# Designing a nanobody against an SCP2 domain

How do you grip a protein surface that mixes charge with grease? Our site, made mostly of strands and loops, sets acidic side chains beside a patch of leucine and proline, with an arginine and exposed backbone nearby. A binder has to cover the nonpolar parts while compensating any polar group it takes away from water.

The target is an SCP2 domain-containing protein from Actinomycetota, and this sequence may be just one domain of it: MSNPDSRTAVETALKHLLEQVPALKPLKLIAAAEVHGGRDTQLVRIEMPGPKVTKELAPDARVTLDIRRDVLNDLVDADIQSWVRAWNTGRFKATGVDQYLKLIGQVVGKTAERARQHQGAKYKH

We start from this nanobody: QVQLVESGGGLVQAGGSLRLSCAASGFSVRNYLMAWYRQAPGKEREWVAAIAATSGRTKYADSVKGRFTISRDNAKNTVYLQMNSLKPEDTAVYYCYVLYNGDYWGQGTQVTVSA

A model of the two together, with the target as the first chain:
Amino acid sequence: MSNPDSRTAVETALKHLLEQVPALKPLKLIAAAEVHGGRDTQLVRIEMPGPKVTKELAPDARVTLDIRRDVLNDLVDADIQSWVRAWNTGRFKATGVDQYLKLIGQVVGKTAERARQHQGAKYKH
Amino acid sequence: QVQLVESGGGLVQAGGSLRLSCAASGFSVRNYLMAWYRQAPGKEREWVAAIAATSGRTKYADSVKGRFTISRDNAKNTVYLQMNSLKPEDTAVYYCYVLYNGDYWGQGTQVTVSA
Repeated sequence: MSNPDSRTAVETALKHLLEQVPALKPLKLIAAAEVHGGRDTQLVRIEMPGPKVTKELAPDARVTLDIRRDVLNDLVDADIQSWVRAWNTGRFKATGVDQYLKLIGQVVGKTAERARQHQGAKYKH
Repeated sequence: QVQLVESGGGLVQAGGSLRLSCAASGFSVRNYLMAWYRQAPGKEREWVAAIAATSGRTKYADSVKGRFTISRDNAKNTVYLQMNSLKPEDTAVYYCYVLYNGDYWGQGTQVTVSA
């Protein structure tokens, strides 16, 4: 497998996001990512907290992320506002248990708003 | 409303085969991870097989690898479990499962494998 593989990209992106959104660090969640590149799809299992990220189908997932590899590459080092923008413009999909999706959306949304206001990210008024 | 209806269970001799069907309604099977679980008397429900939403890749519990095959027919909105080389240890109620906006289970279908 070429490096970085999708498992590594997902792990890097997730760790970067968790530093930006510390409120998610204690979340107990099994999630799946399906990362699409060309003709192939890489399956990634995410166990939180930790996180523990492995290359496998996750039958026990509560949330599934569906994302193209090029989109993941754009977002791997991105700030939280970039993730929110990608979500709002349909660049990736998430499905699963509504309560988890709602909680994650609320926490991420509040964090993105506070970061914009605090760091002078006021251009989105 | 999401519904899963299993069928195809029954009594079969060891070494035989059965095909279970899971007819889904309220969602498209091609868009969601689907799985089969089973529960033998006195045991916890255990995962058997899964098929990934987009890629269609499959994964199996070690106890059934090489004997069971999960598949789907998107036109019929149905997921199957082909069970070959059945053993008495495979005796259980088999449940179809989908993670949609929560957990959804079928009512189950009994598989009994006699020696």

Every structure and binding outcome here comes from computation, with nothing measured. Residues are numbered sequentially along each chain, without an antibody numbering scheme.

In the starting model, the binder's CDR2 lies against the target's strands, near Glu34, Asp40 and Asp66. Binder Leu33, Trp47 and Lys59 gather around target Pro59, while CDR3 meets target Arg62, Gly96 and Asp98. Each variant mutates the binder and is compared with the running best, initially this starting design.

## p.Ala53Gly and p.Arg57Leu

We begin in CDR2. Ala53 hydrogen-bonds to target Glu34 through the backbone. Arg57 forms a salt bridge with target Asp40, bonds to the backbone of Thr41 and rests on Leu43.

The pair is computed to be strongly unfavorable. Gly53 keeps the backbone bond, and binder Tyr32 picks up target Thr95, but Leu57 retains only the Leu43 contact. Lost polar contacts and a floppier loop are both plausible causes, and this variant cannot separate them.

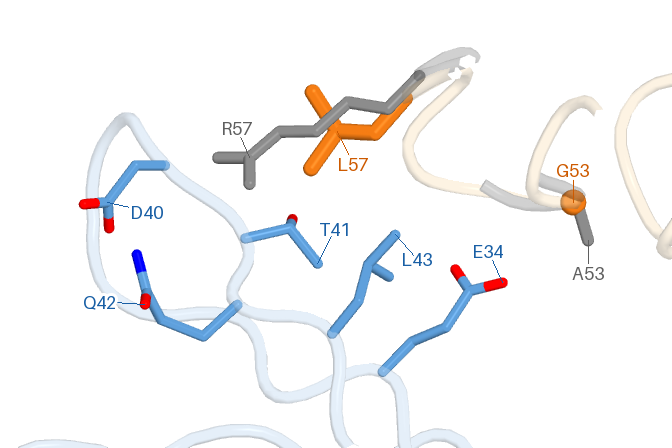
The p.Ala53Gly and p.Arg57Leu sites near target Glu34, Asp40, Thr41 and Leu43, with old side chains gray, new ones orange and target residues blue. In every panel, a dashed line is a polar contact in that particular model; only those that persist from model to model count as bonds in the text.

## p.Leu33Ile

Leu33, in CDR1, sits against target Leu57 and Pro59. Isoleucine has the same atoms, differently branched.

The calculation heavily disfavors it and cannot place the binder reliably. We have no new contacts to read, but branching closer to the backbone may fit this nonpolar patch poorly.

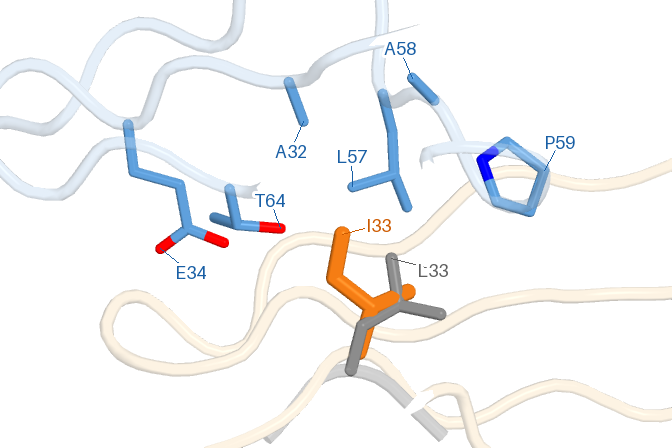
The p.Leu33Ile site with target Leu57, Pro59 and Thr64.

## p.Asp103Asn

In CDR3, Asp103 makes a salt bridge with target Arg62. Asparagine keeps the shape and removes the charge.

This is computed to be unfavorable. Asn103 only grazes target Arg62 and Val97, although binder Tyr100 gains a backbone bond to target Gly96. Perhaps the short, neutral side chain gives up the interaction with Arg62 without offering any packing in exchange.

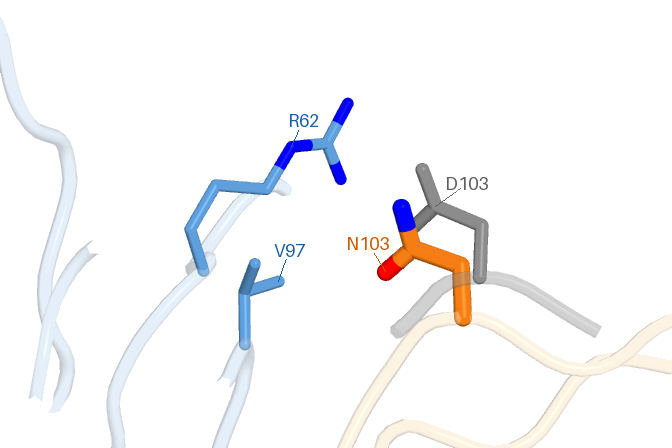
The p.Asp103Asn site with target Arg62 and Val97.

## p.Ser55Phe

Ser55 is a small CDR2 residue tucked against target Thr41. Here it becomes an aromatic ring.

The mutation is sharply disfavored by the calculation, and no dependable bound arrangement emerges. My inference is that the ring needs more room than the target's strands leave.

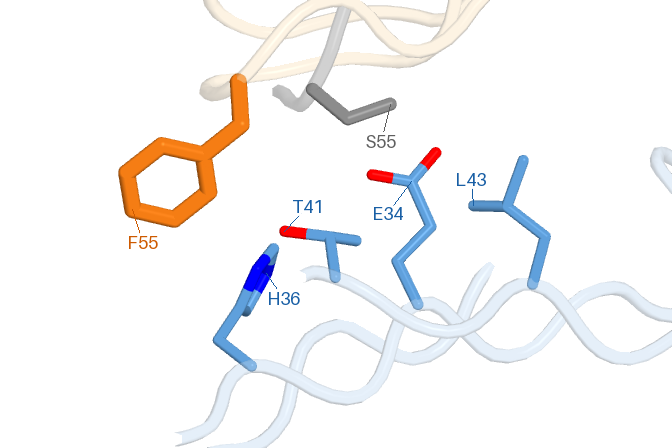
The p.Ser55Phe site with target Glu34, His36, Thr41 and Leu43.

## p.Asn101Gly

Asn101, in CDR3, pairs its backbone with that of target Asp98. Glycine removes the side chain.

The computed effect is essentially neutral, so we keep the starting design. Gly101 bonds to the backbones of both target Gly96 and Asp98, while binder Tyr32 and Leu99 gain contacts with target Thr95 and Val97, respectively. This position appears to work mainly through its backbone.

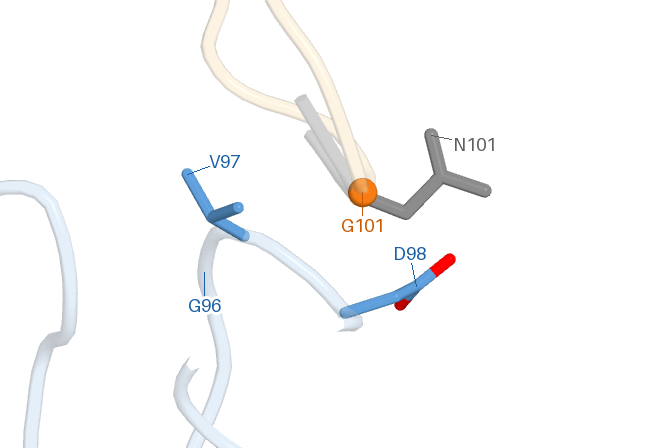
The p.Asn101Gly site with target Gly96, Val97 and Asp98.

## p.Gly102Leu

Next door, binder Gly102 just brushes target Gly96 and Val97.

Leucine here is computed to be highly unfavorable, leaving the binder's position uncertain. Glycine may allow a backbone turn or a close approach that leucine cannot. A residue can matter while hardly touching the target.

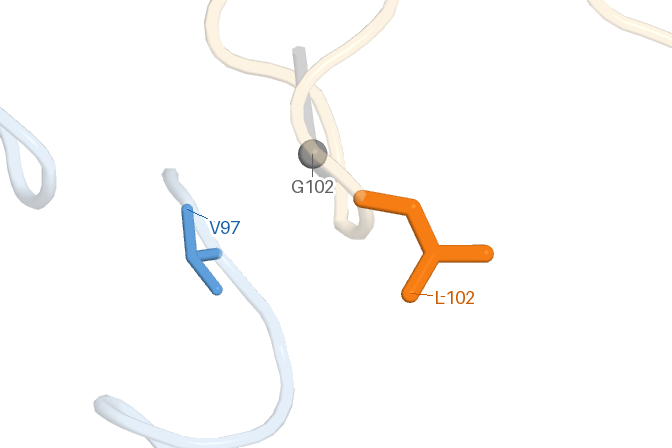
The p.Gly102Leu site with target Val97.

## p.Thr54Arg

Back in CDR2, Thr54 makes a backbone hydrogen bond to target Glu34 and also hydrogen-bonds to Asp66.

Arginine is favored by the calculation, and this variant becomes the running best. Arg54 lies against target His36 and forms a salt bridge with Asp66. The charge pairing and added packing probably outweigh any repulsion from target Lys93 nearby.

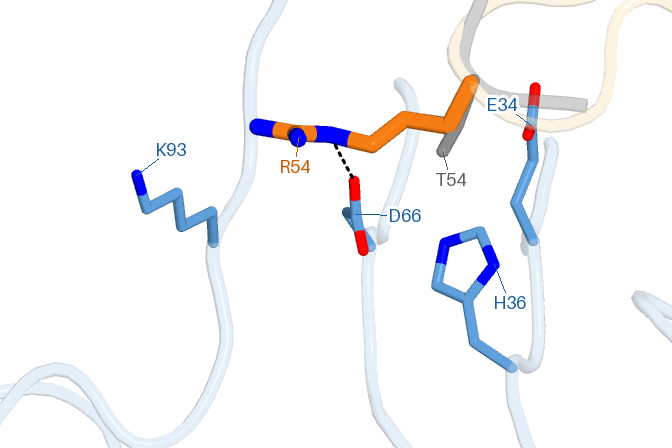
The p.Thr54Arg site with target Glu34, His36, Asp66 and Lys93.

## p.Ala52Pro and p.Leu99Phe

Ala52, in CDR2, touches target Leu43 and Leu57. Leu99, in CDR3, leans on target Arg62 and Gly96.

Together, the mutations are computed to be very unfavorable, and the model finds no trustworthy complex. Proline could distort CDR2, or phenylalanine could crowd the target, but we cannot assign the blame.

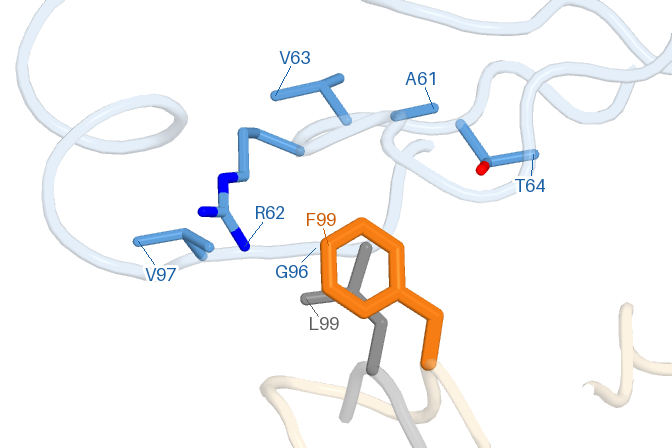
The p.Leu99Phe site with target Arg62, Thr64, Gly96 and Val97.

## p.Ala53Pro and p.Arg57Lys

We return to binder Ala53, with its backbone bond to target Glu34, and binder Arg57, which engages target Asp40, Thr41 and Leu43.

The calculation favors this pair, and both mutations join Arg54 in the running best. Lys57 preserves the salt bridge, hydrogen bond and packing of the arginine. Pro53 has no backbone NH to donate and instead rests against Glu34. It may stiffen the loop in a useful shape, though the credit belongs to the pair.

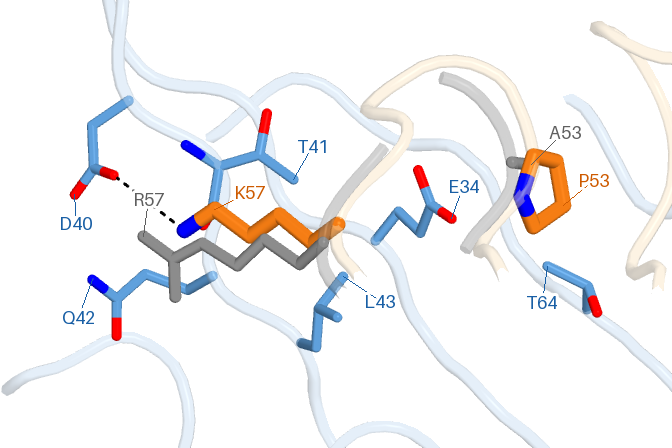
The p.Ala53Pro and p.Arg57Lys sites with target Glu34, Asp40, Thr41, Leu43 and Thr64.

## p.Tyr32Leu

In the running best, Tyr32 of CDR1 lies against target Thr95.

Its replacement is computed to be favorable, and we carry Leu32 forward. Curiously, the leucine makes no consistent target contact. Binder Pro53 gains packing with target Thr64, and binder Leu99 with target Gly96, while binder Asn101 loses some with target Asp98. The benefit may be indirect, with the smaller residue letting the loops settle.

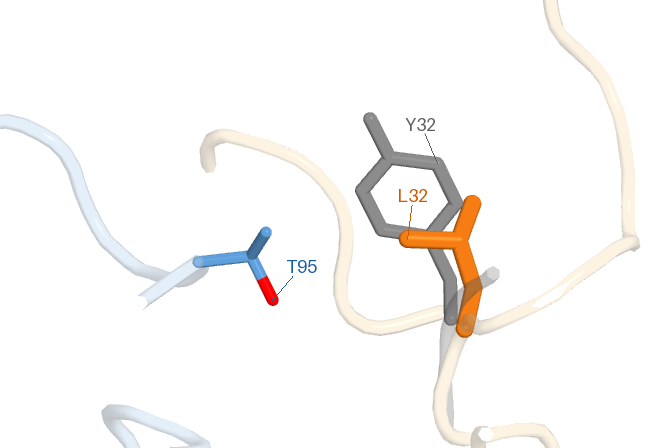
The p.Tyr32Leu site with target Thr95.

## p.Pro53Gly

Binder Pro53 now nestles against target Glu34 and Thr64. Glycine swaps the most constrained backbone for the most flexible.

This variant is disfavored by the calculation. Gly53 recovers the backbone bond to Glu34, and binder Arg54 gains a hydrogen bond to target His36. However, the proline's packing is gone, and binder Ser55 loses a hydrogen bond to Glu34. Packing and rigidity seem worth more here than the recovered bond.

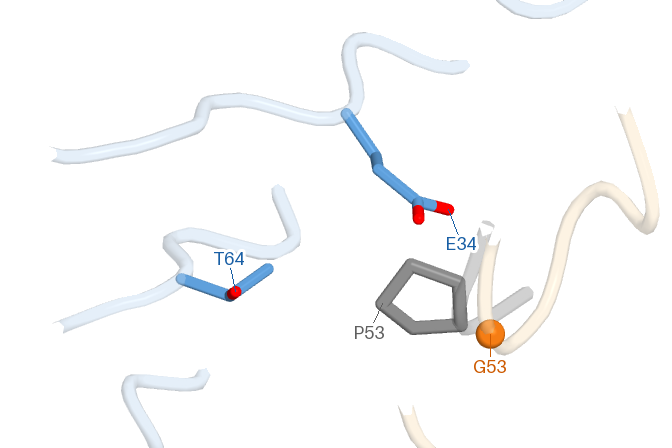
The p.Pro53Gly site with target Glu34 and Thr64.

## p.Asn101Phe

Binder Asn101 still pairs with the backbone of target Asp98. This time it receives a large side chain.

The computed result is strongly unfavorable. The ring reaches target Thr95 and Leu101, but the backbone pairing disappears. Over in CDR2, Arg54 and Ser55 lose their backbone bonds to target Glu34, and Pro53 leaves target Thr64. Since glycine is tolerated here, bulk is the likely problem, shifting the binder as a whole.

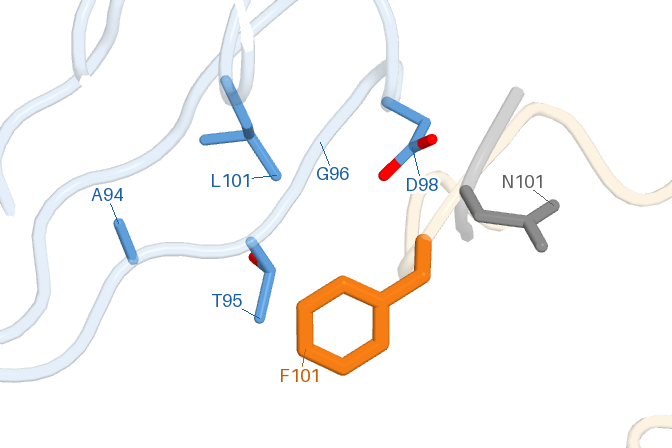
The p.Asn101Phe site with target Thr95, Gly96, Asp98 and Leu101.

## p.Ser55Met

In the running best, binder Ser55 bonds to target Glu34 through both backbone and side chain, and touches Thr41. Methionine is longer, flexible and nonpolar.

The calculation disfavors it by a wide margin. Met55 merely skims target Arg39 and Thr41, and its bonds to Glu34 are gone. Binder Arg54 also loses its backbone bond to Glu34, and binder Lys57 its salt bridge with target Asp40. As with phenylalanine, the site seems too tight, and methionine cannot replace the hydroxyl.

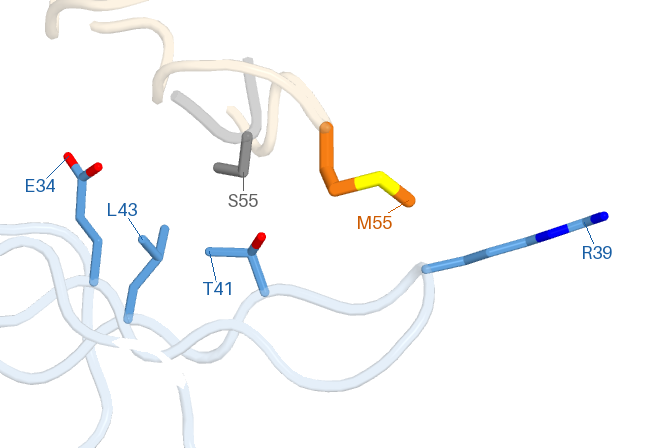
The p.Ser55Met site with target Glu34, Arg39, Thr41 and Leu43.

## p.Asp103Lys

Now we reverse the charge of binder Asp103, the salt-bridge partner of target Arg62.

The calculation is roughly indifferent, and Asp103 stays. Lys103 lies along Arg62 despite their like charges, and binder Leu99 gains contact with target Val63. That packing, which asparagine does not provide, may offset the lost attraction. The contacts do not fully explain this result, but the salt bridge appears replaceable.

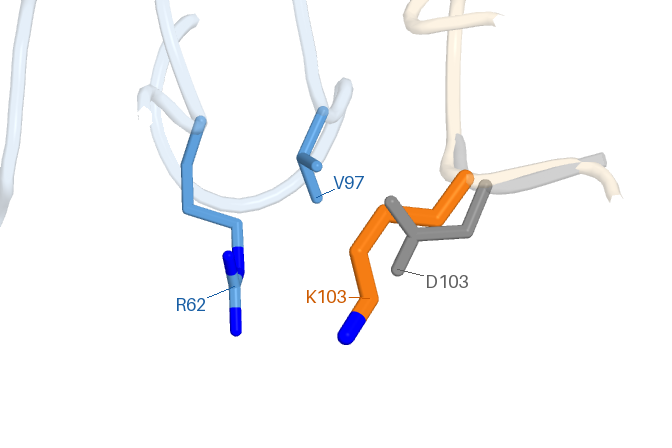
The p.Asp103Lys site with target Arg62 and Val97.

## p.Pro53Arg

Here binder Pro53, resting on target Glu34 and Thr64, gives way to a long, positive side chain.

This mutation is computed to be markedly unfavorable. Yet Arg53 keeps that packing, forms salt bridges with target Glu34 and Asp66, and hydrogen-bonds to Thr95. Its neighbors apparently pay: binder Ala52 leaves target Leu43, and binder Arg54 loses both target His36 and its backbone bond to Glu34. Attractive local contacts seem unable to make up for a displaced loop.

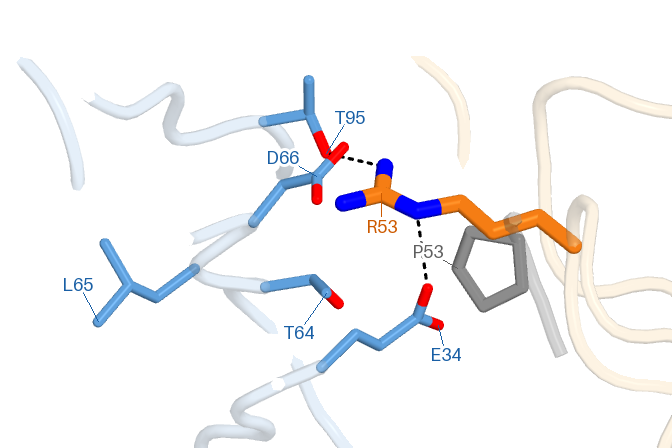
The p.Pro53Arg site with target Glu34, Thr64, Asp66 and Thr95.

## p.Ser55Arg and p.Lys57Tyr

Binder Ser55 holds target Glu34 and touches Thr41, while binder Lys57 engages target Asp40, Thr41 and Leu43.

The combination is heavily disfavored by the calculation. Arg55 abandons Glu34 and hydrogen-bonds to target Thr41 and the backbones of Gly38 and Arg39. Tyr57 keeps only Leu43, and binder Arg54 again loses its backbone bond to Glu34. Either mutation could be responsible, since the pair combines bulk at 55 with a lost charge at 57.

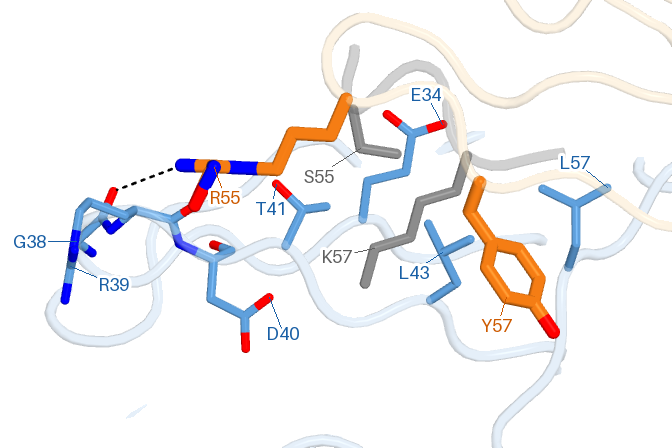
The p.Ser55Arg and p.Lys57Tyr sites with target Glu34, Gly38, Arg39, Asp40, Thr41 and Leu43.

## What this target wants

The best design overall carries p.Tyr32Leu, p.Ala53Pro, p.Thr54Arg and p.Arg57Lys. The calculation strongly favors it over the start and models its interface with confidence.

Its sequence is: QVQLVESGGGLVQAGGSLRLSCAASGFSVRNLLMAWYRQAPGKEREWVAAIAPRSGKTKYADSVKGRFTISRDNAKNTVYLQMNSLKPEDTAVYYCYVLYNGDYWGQGTQVTVSA

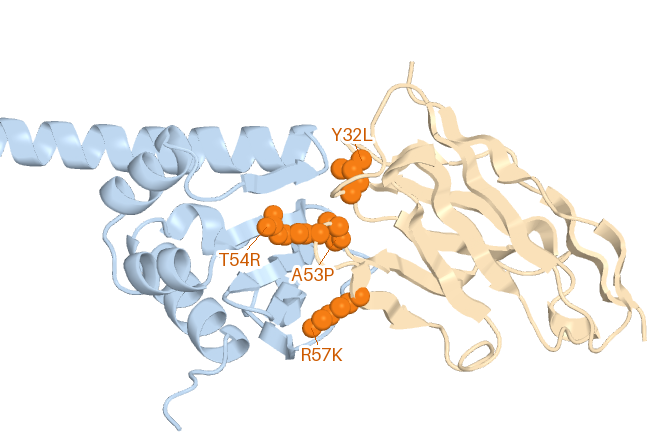
The final complex, with the target pale blue, the binder pale orange and the side chains that differ from the start as orange spheres.

The predictions favor a CDR2 fitted closely to the target's acidic strands. That means proline at binder position 53 against target Glu34 and Thr64, arginine at 54 for target Asp66 and His36, and a small serine at 55 bonding to Glu34. Position 57 seems best kept long and positive for target Asp40, although it is never mutated alone.

Around the target's Leu57 and Pro59, the model keeps binder Leu33, whose shape appears important, alongside Trp47, Ala52 and Lys59, which also pairs with target Glu56. Leucine is favored over tyrosine at binder position 32. In CDR3, the predictions favor asparagine or glycine at 101 and glycine at 102, leaving the backbone free to pair with target Gly96 and Asp98. At 103, aspartate and lysine fare about equally, while asparagine is disfavored.

Above all, the predictions advise against bulk at binder positions 53, 55, 101 and 102, and against new contacts that come at the cost of CDR2's hold on target Glu34.